# Substitutions in a nanobody against a Paenibacillus oxidase-domain protein

The target is a pyridoxamine 5'-phosphate oxidase putative domain-containing protein from Paenibacillus, possibly just one domain of it. The site combines a helical stretch with neighbouring strands and loops.

Target sequence: MSILNERIQALLQDSGTAKVLATVDKQGLPHIVSDPSISVNNEGQIIYLELIETSQSNVNLVNSIWFKRKVAIHLSKGEESYQIKGYPAYSVICGPVFEHYYKLSLERNPEFDLSTVWIIEADEITDDTYAARKNKEREKHPLITHLDRLAK

Starting nanobody (VHH): EVQLVESGGGLVQPGGSLRLSCAASGFTFSGYWMSWVRQAPGKGLEWVATIQTSGNYSDYVDSVKGRFTISRDNAKKSLYLQMNSLRAEDTAVYYCAKINFARYRDPSFYRGQGTLVTVSS

Backbone model:
């Protein structure tokens, strides 16, 4: 069962949402790609379409099990901001699911040659919206303020 | 279903060479990145090398770079590891591996019985 609520799934389906995938290599170095085509399927799983088989993002995904690396996806639109953490659960390289996404990739650009459909399962979500983060800080630490730093 | 059978291990002196083979069946071999992993006595699994589907990209753990070469023959559904300049620390059971991307926290992969490589004077 997916932990993605209806709002996050709507943001994933929205082309106006800024979407970033972060992966980590064997040395622990982060790698980031911006990909507005990141989406969600009917089962509530995140879909990442890898177009370059030898890209650093794909190398990091393929080897993630050996180095016990998770991935992160950041979504933002307007004032809303979410951090999704999870893991690559499936790689799909053939069959009806692959053919479906291959054709969708061609509709975006006829020169695209889809390498791999990555299915990512989320296991942690954080609301990174400023108001949500500030409200949480105020509840736990009500005396934190920085306005007094302006008095000189 | 998925079968992987490793062979080619044995006893070799330091500085020597061995070539490991892995015969694969039960899946579309040419569509998957493949790996070699090893397990030294009393130790956990260590990743050794990974190779891209058509063999155009590979990467290695630093301790074997320049000494080991991973390769594949998709027509024969076979994976290979050429090991040169062997050292005592390379002593391990070697497995070829196909990752089963079912769970991250409970890492799952298909492997064979392994082939023992012993590097000893």
């Amino acid at each position: 069962m997916s932990i993605l609520n209806e709002r996050i799934q709507a943001l994933l389906q929205d082309s106006g949402t800024a979407k970033v995938l972060a992966t980590v290599d064997k040395q622990g170095l982060p790698h980031i790609v911006s990909d507005p085509s990141i989406s969600v399927n009917n089962e509530g799983q995140i879909i990442y379409l890898e177009l370059i088989e030898t890209s650093q993002s794909n190398v990091n995904l393929v080897n993630s099990i050996w180095f016990k690396r998770k991935v992160a996806i950041h979504l933002s639109k307007g004032e809303e901001s979410y951090q999704i953490k999870g893991y690559p659960a499936y790689s799909v390289i053939c069959g009806p699911v692959f053919e479906h996404y291959y054709k969708l990739s061609l509709e975006r650009n006829p020169e695209f040659d889809l390498s791999t459909v990555w299915i990512i399962e989320a296991d942690e979500i954080t609301d990174d919206t400023y108001a949500a983060r500030k409200n949480k800080e105020r509840e736990k630490h009500p005396l934190i303020t920085h306005l007094d730093r302006l008095a000189k | 279903e998925v079968q992987l059978v490793e062979s080619g291990g044995g006893l070799v002196q330091p500085g020597g060479s061995l070539r490991l083979s892995c015969a694969a069946s039960g899946f579309t071999f040419s569509g998957y990145w493949m790996s070699w992993v090893r397990q030294a006595p009393g130790k956990g699994l260590e990743w050794v090398a990974t190779i891209q589907t058509s063999g155009n990209y590979s990467d290695y753990v630093d301790s074997v770079k320049g000494r080991f070469t991973i390769s594949r023959d998709n027509a024969k559904k076979s994976l290979y590891l050429q090991m040169n300049s062997l050292r005592a620390e390379d002593t391990a059971v070697y497995y070829c591996a196909k990752i089963n991307f079912a769970r991250y926290r409970d890492p799952s992969f298909y492997r064979g019985q392994g082939t023992l490589v012993t590097v000893s004077s």

Nothing here is measured experimentally; all structures and binding effects are computed. Numbering runs sequentially along each chain rather than following an antibody scheme.

In the starting model, several nanobody side chains surround target Trp66, while others make polar contacts with target Glu53, Asn63 and Lys26. CDR3, the third binding loop, reaches target Tyr87 and Tyr90. Each design is built from and compared with the best so far, called the parent.

## p.Gln52Leu/p.Phe101Gly/p.Ser108Thr

The design p.Gln52Leu/p.Phe101Gly/p.Ser108Thr ranks worse and is set aside. In CDR2, leucine cannot make glutamine's hydrogen bond to target Glu53. In CDR3, glycine removes the ring lying against target Tyr90, and Thr108 loses a faint contact with target Ile65. The nanobody also shifts, separating its Ser35 from target Trp66. No single substitution can be blamed.

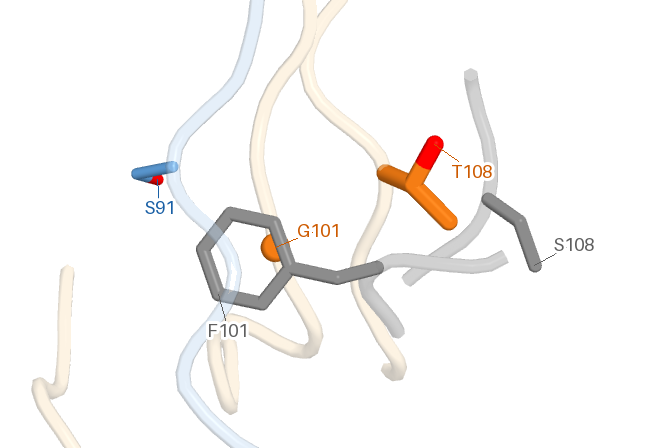
Close-up of p.Phe101Gly/p.Ser108Thr near target Ser91, with the old binder laid onto the new pose, old side chains gray, new ones orange and the target blue. In every panel, a dashed line is a polar contact in that particular model; some don't hold up in repeat predictions, and the text doesn't count them.

## p.Tyr57Phe/p.Phe101His/p.Tyr104Ser

With p.Tyr57Phe/p.Phe101His/p.Tyr104Ser, predicted binding is essentially unchanged, so the parent stays. CDR2's Phe57 keeps target Val59 and adds target Thr54. In CDR3, His101 only grazes target Tyr90 and Ser91, and Ser104 lets go of target Tyr87. Either gains offset losses or these contacts count for little in this parent.

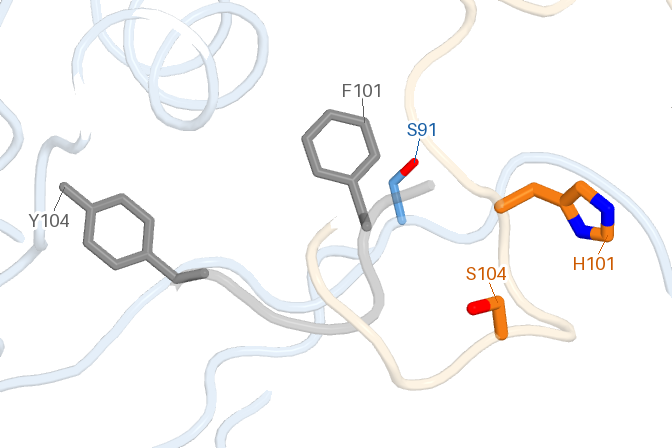
The substitutions p.Phe101His/p.Tyr104Ser near target Ser91, with the old binder laid onto the new pose.

## p.Thr53Leu

On its own, p.Thr53Leu is predicted to weaken binding greatly and is dropped. This CDR2 threonine both touches target Glu53 and hydrogen-bonds to it. Leucine keeps only the packing, probably leaving a carboxylate beside a nonpolar group. A new salt bridge from binder Arg105 to target Asp123 does not compensate.

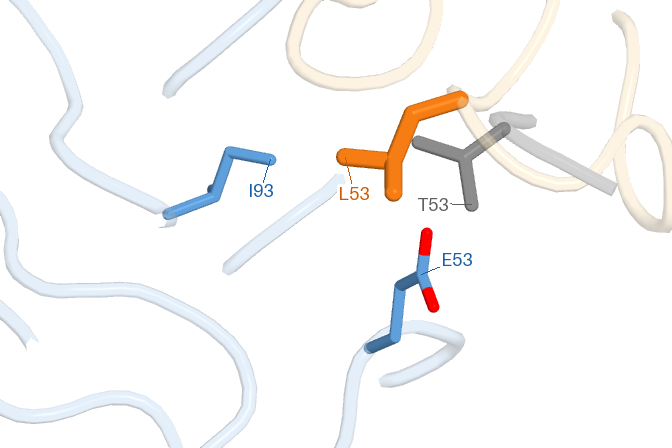
Close-up of p.Thr53Leu with target Glu53 and Ile93.

## p.Thr50Tyr/p.Ile99Pro/p.Phe101Trp

The combination p.Thr50Tyr/p.Ile99Pro/p.Phe101Trp is far inferior by the score and is discarded. In the parent, CDR2's Thr50 hydrogen-bonds to target Asn63, while CDR3's Ile99 and Phe101 cover target Ile65, Trp66 and Tyr90. The variant cannot be placed reliably, so crowding by the larger rings and distortion by proline are only possibilities.

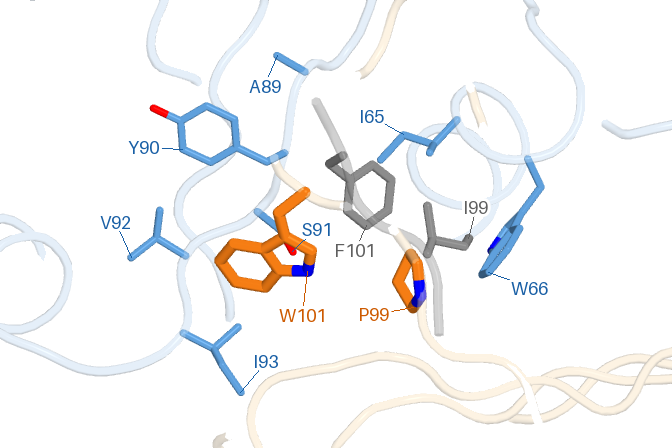
The substitutions p.Ile99Pro/p.Phe101Trp with target Ile65, Trp66 and Ala89 through Ile93.

## p.Asp59Trp

Introducing p.Asp59Trp is predicted to impair binding severely, and the parent is kept. CDR2's Asp59 forms a salt bridge with target Lys26, which a bulky, neutral indole cannot reproduce. The modelled complex becomes uncertain, leaving open whether lost charge or added size matters more.

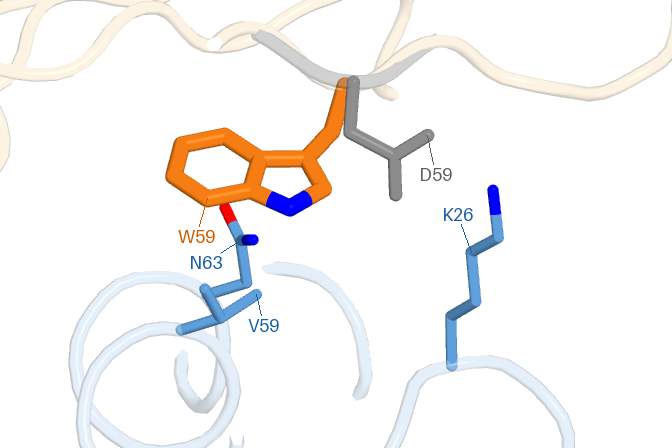
The p.Asp59Trp variant laid onto the parent's pose, with target Lys26, Val59 and Asn63.

## p.Gly31Asn/p.Gln52Leu/p.Phe101Gly

The design p.Gly31Asn/p.Gln52Leu/p.Phe101Gly ranks worse and goes no further. CDR1's Asn31 finds no lasting partner, binder Leu52 lacks the hydrogen bond to target Glu53, and binder Gly101 gives up target Tyr90. The pose moves, as in the first design, which suggests that one or both shared substitutions are responsible.

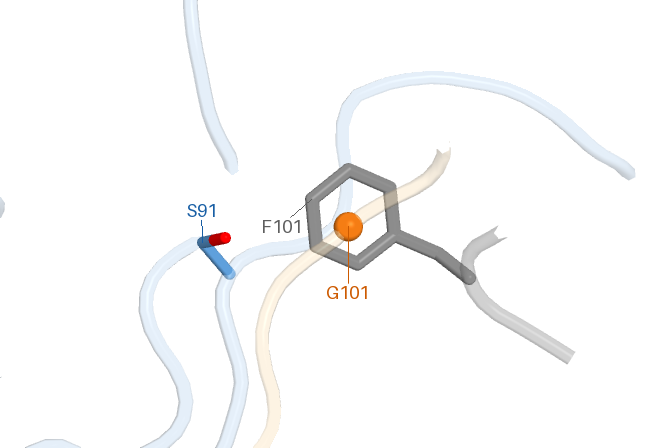
Close-up of p.Phe101Gly near target Ser91, with the old binder laid onto the new pose.

## p.Asn100Glu

The substitution p.Asn100Glu is predicted to strengthen binding, and this design becomes the parent. Neither asparagine nor glutamate at this CDR3 position touches the target consistently, so the contacts do not explain the gain.

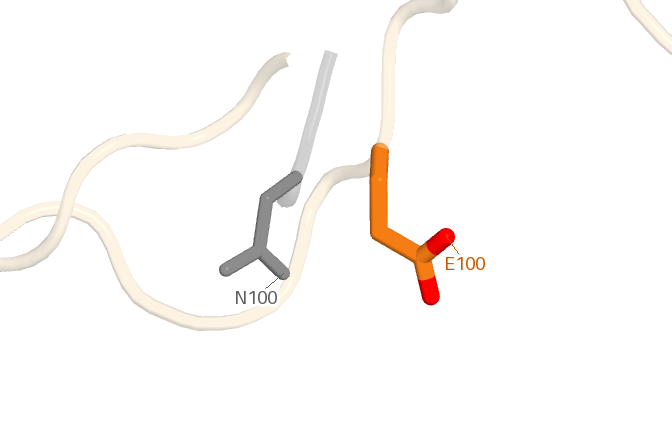
Close-up of p.Asn100Glu, with no target residue near enough to draw.

## p.Ile99Trp

With p.Ile99Trp, the design ranks far worse, so isoleucine stays. In the current parent, this CDR3 side chain sits against target Val62 and Trp66. Tryptophan may be too large for that space, although there is no dependable pose to check this against.

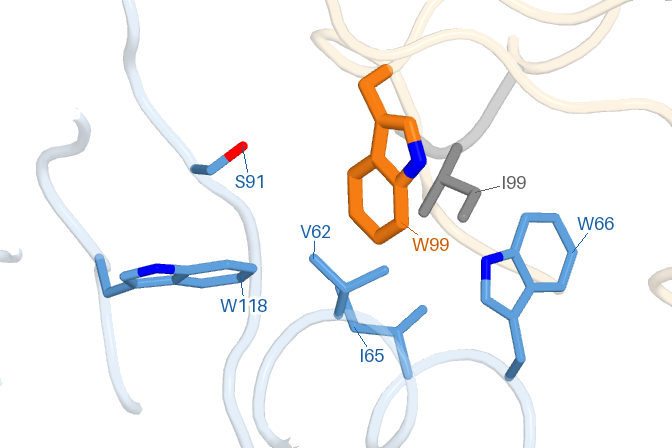
The substitution p.Ile99Trp among target Val62, Ile65, Trp66, Ser91 and Trp118.

## p.Arg103Gly

The p.Arg103Gly design is superior by the score and is carried forward, along with binder Glu100. The CDR3 arginine only brushes target Ala89 and Tyr90, whereas glycine forms a main-chain hydrogen bond with the backbone of target Ala89. Glycine reaches backbone angles that other residues disfavor, which plausibly lets the loop settle against the strand.

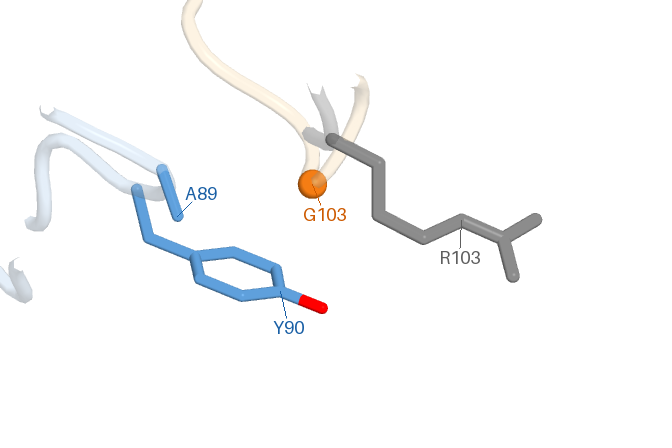
Close-up of p.Arg103Gly beside target Ala89 and Tyr90.

## p.Thr53Asn/p.Arg105Lys/p.Ser108Tyr

Together, p.Thr53Asn/p.Arg105Lys/p.Ser108Tyr are predicted to weaken binding sharply, and none is kept. Binder Asn53, though polar, does not reproduce threonine's hydrogen bond to target Glu53. In CDR3, Lys105 rests on target Tyr87 instead of pairing with target Asp123, and Tyr108 makes no stable contact. The two lost polar interactions are the likely cost: similar chemistry does not guarantee the same geometry.

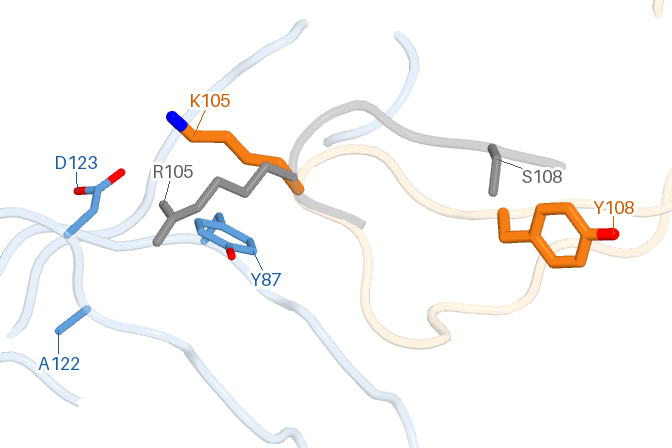
The substitutions p.Arg105Lys/p.Ser108Tyr with target Tyr87, Ala122 and Asp123.

## p.Phe101Gly

Tested alone, p.Phe101Gly ranks far worse and is rejected. In this parent, the binder's ring nestles among target Val62, Pro88, Tyr90, Ser91 and Trp118. Glycine leaves only glancing contacts, and the salt bridge to target Asp123 also disappears. New backbone hydrogen bonds from binder Glu100 to target Ser91 apparently cannot make up for vacating this largely hydrophobic pocket.

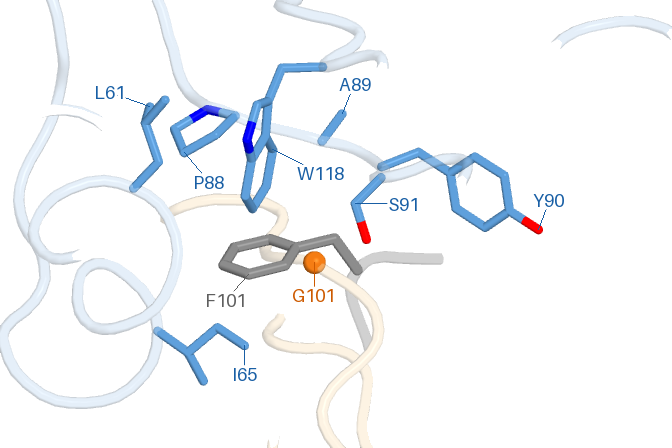
Close-up of p.Phe101Gly with target Leu61, Ile65, Pro88 through Ser91 and Trp118.

## p.Thr50His

By the score, p.Thr50His is far inferior, and the parent stands. The binder's small threonine packs and hydrogen-bonds with target Asn63, while the histidine variant has no trustworthy placement. The earlier design with tyrosine here behaves similarly, suggesting too little room for a ring.

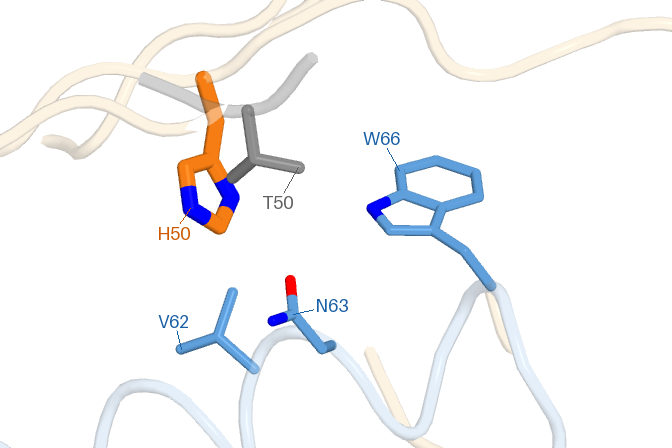
The substitution p.Thr50His near target Val62, Asn63 and Trp66.

## p.Tyr57Leu

The p.Tyr57Leu design ranks about level with the parent and does not replace it. Leucine covers target Thr54 and Val59 as tyrosine does. This CDR2 position seems to need neither a hydroxyl nor an aromatic ring to supply that packing.

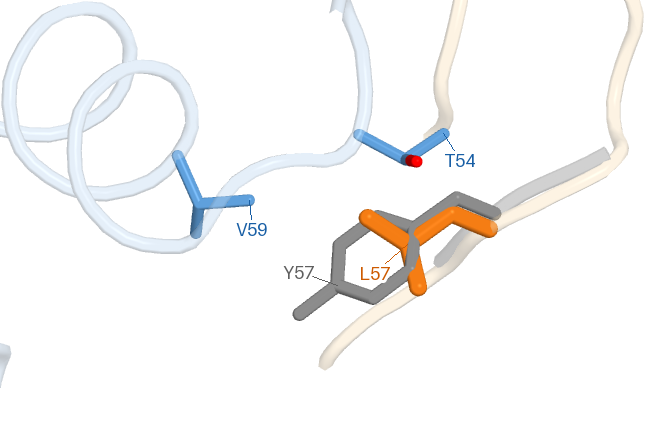
Close-up of p.Tyr57Leu with target Thr54 and Val59.

## p.Gly31Ile/p.Ser35Phe/p.Tyr57Trp

The set p.Gly31Ile/p.Ser35Phe/p.Tyr57Trp is predicted to improve binding, and all three enter the parent. In CDR1, Ile31 lies against target Ile93 and Cys94, where glycine offered almost nothing. Binder Phe35 gives up serine's hydrogen bond to target Trp66 but packs against both that ring and target Val62, which binder Ile99 now leaves. Binder Trp57 retains target Thr54 and Val59. Greater hydrophobic coverage probably helps, but the credit cannot be divided.

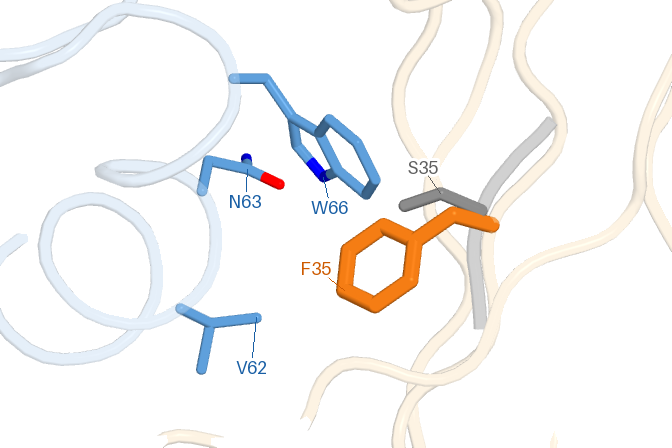
Close-up of p.Ser35Phe with target Val62, Asn63 and Trp66.

## p.Gln52Arg

The substitution p.Gln52Arg is predicted to impair binding heavily, so glutamine remains. Arginine replaces the hydrogen bond to target Glu53 with a salt bridge, which looks attractive in isolation. However, binder Thr50 loses packing against target Asn63, binder Trp57 leaves target Thr54, and binder Ala102 loses its backbone bond to target Ala89. Accommodating the longer side chain may disturb the surrounding fit.

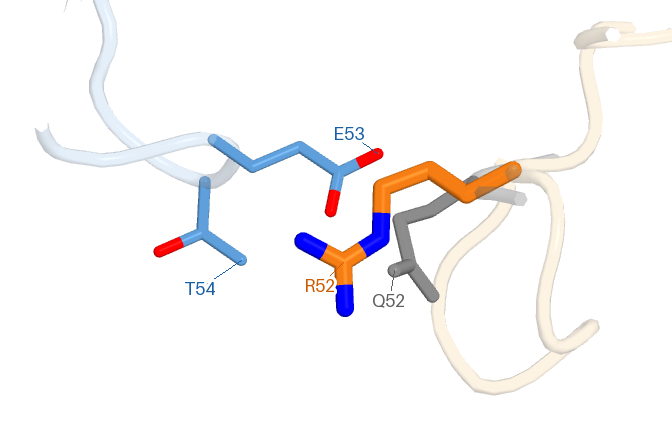
The substitution p.Gln52Arg beside target Glu53 and Thr54.

## p.Trp33Tyr/p.Phe101Gly/p.Gly103Arg

With p.Trp33Tyr/p.Phe101Gly/p.Gly103Arg, the design ranks far worse and is dropped. CDR1's Tyr33 keeps target Val62, but target Glu53 loses its hydrogen bonds from binder positions 33 and 53. In CDR3, Gly101 vacates the pocket and Arg103 lacks glycine's backbone bond to target Ala89. Earlier single substitutions disfavor both CDR3 residues, so the cost of tyrosine itself is unknown.

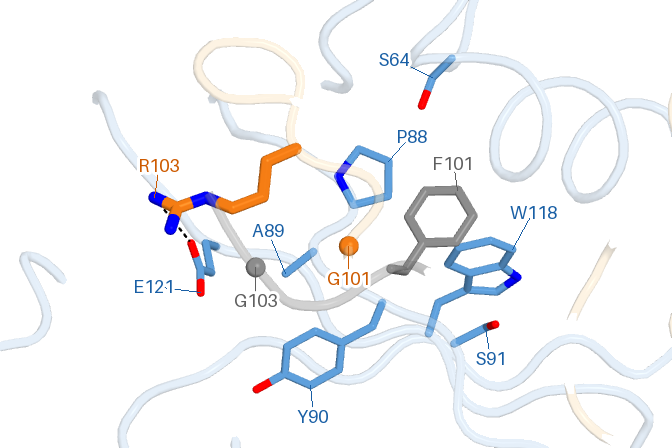
The substitutions p.Phe101Gly/p.Gly103Arg with target Ser64, Pro88 through Ser91, Trp118 and Glu121.

## p.Ser108Leu

Predicted binding is about the same with p.Ser108Leu, and the parent is retained. The CDR3 serine only skims target Ile65, and leucine has no consistent partner, suggesting a peripheral position. An added backbone hydrogen bond between binder Phe101 and target Ser91 brings no evident advantage.

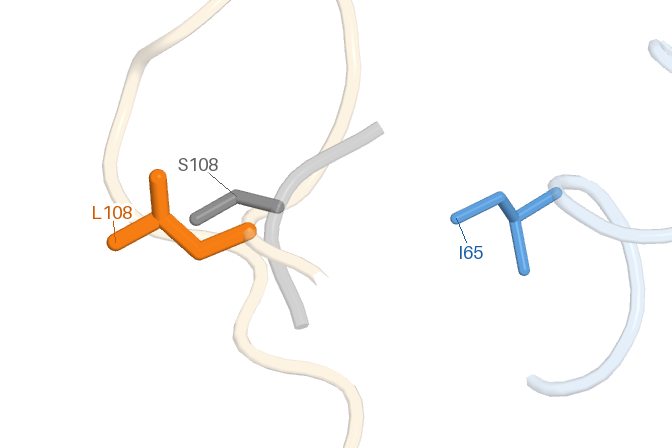
Close-up of p.Ser108Leu near target Ile65.

## The resulting nanobody

The best design overall carries p.Gly31Ile/p.Ser35Phe/p.Tyr57Trp/p.Asn100Glu/p.Arg103Gly. It ranks far better than the start, and its interface is predicted with confidence.

Its sequence: EVQLVESGGGLVQPGGSLRLSCAASGFTFSIYWMFWVRQAPGKGLEWVATIQTSGNWSDYVDSVKGRFTISRDNAKKSLYLQMNSLRAEDTAVYYCAKIEFAGYRDPSFYRGQGTLVTVSS

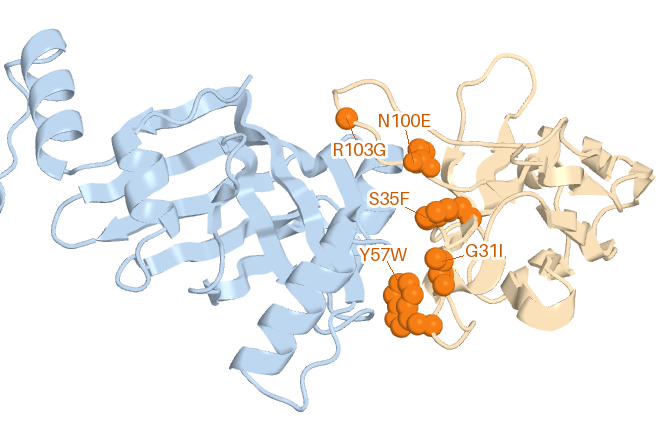
The whole final complex, with the target pale blue, the binder pale orange and side chains that differ from the start as orange spheres.

## What this target wants from a binder

The predictions favor hydrophobic cover over the target's helix, with binder Phe35, Val37, Trp47, Ala97, Ile99 and Phe109 gathered around target Trp66. They also favor phenylalanine at binder position 101, filling the pocket by target Tyr90 and Trp118, and glycine at 103, bonding to the backbone of target Ala89. Binder Ile31, Phe35 and Trp57 are supported as a group, and Glu100 is favored without a clear structural reason.

The preferred polar contacts look geometrically demanding. Binder Trp33, Gln52 and Thr53 hydrogen-bond to target Glu53, and the compact binder Thr50 does so to target Asn63. Binder Asp59 and Arg105 supply opposite charges for target Lys26 and Asp123, respectively.

On the binder, the predictions argue against rings at 50, tryptophan at 59 or 99, arginine at 52, glycine at 101, and substitutions that sacrifice hydrogen bonds to target Glu53. There appears to be more freedom at binder position 57, which accepts several large hydrophobic side chains, and at 108, where serine and leucine rank alike.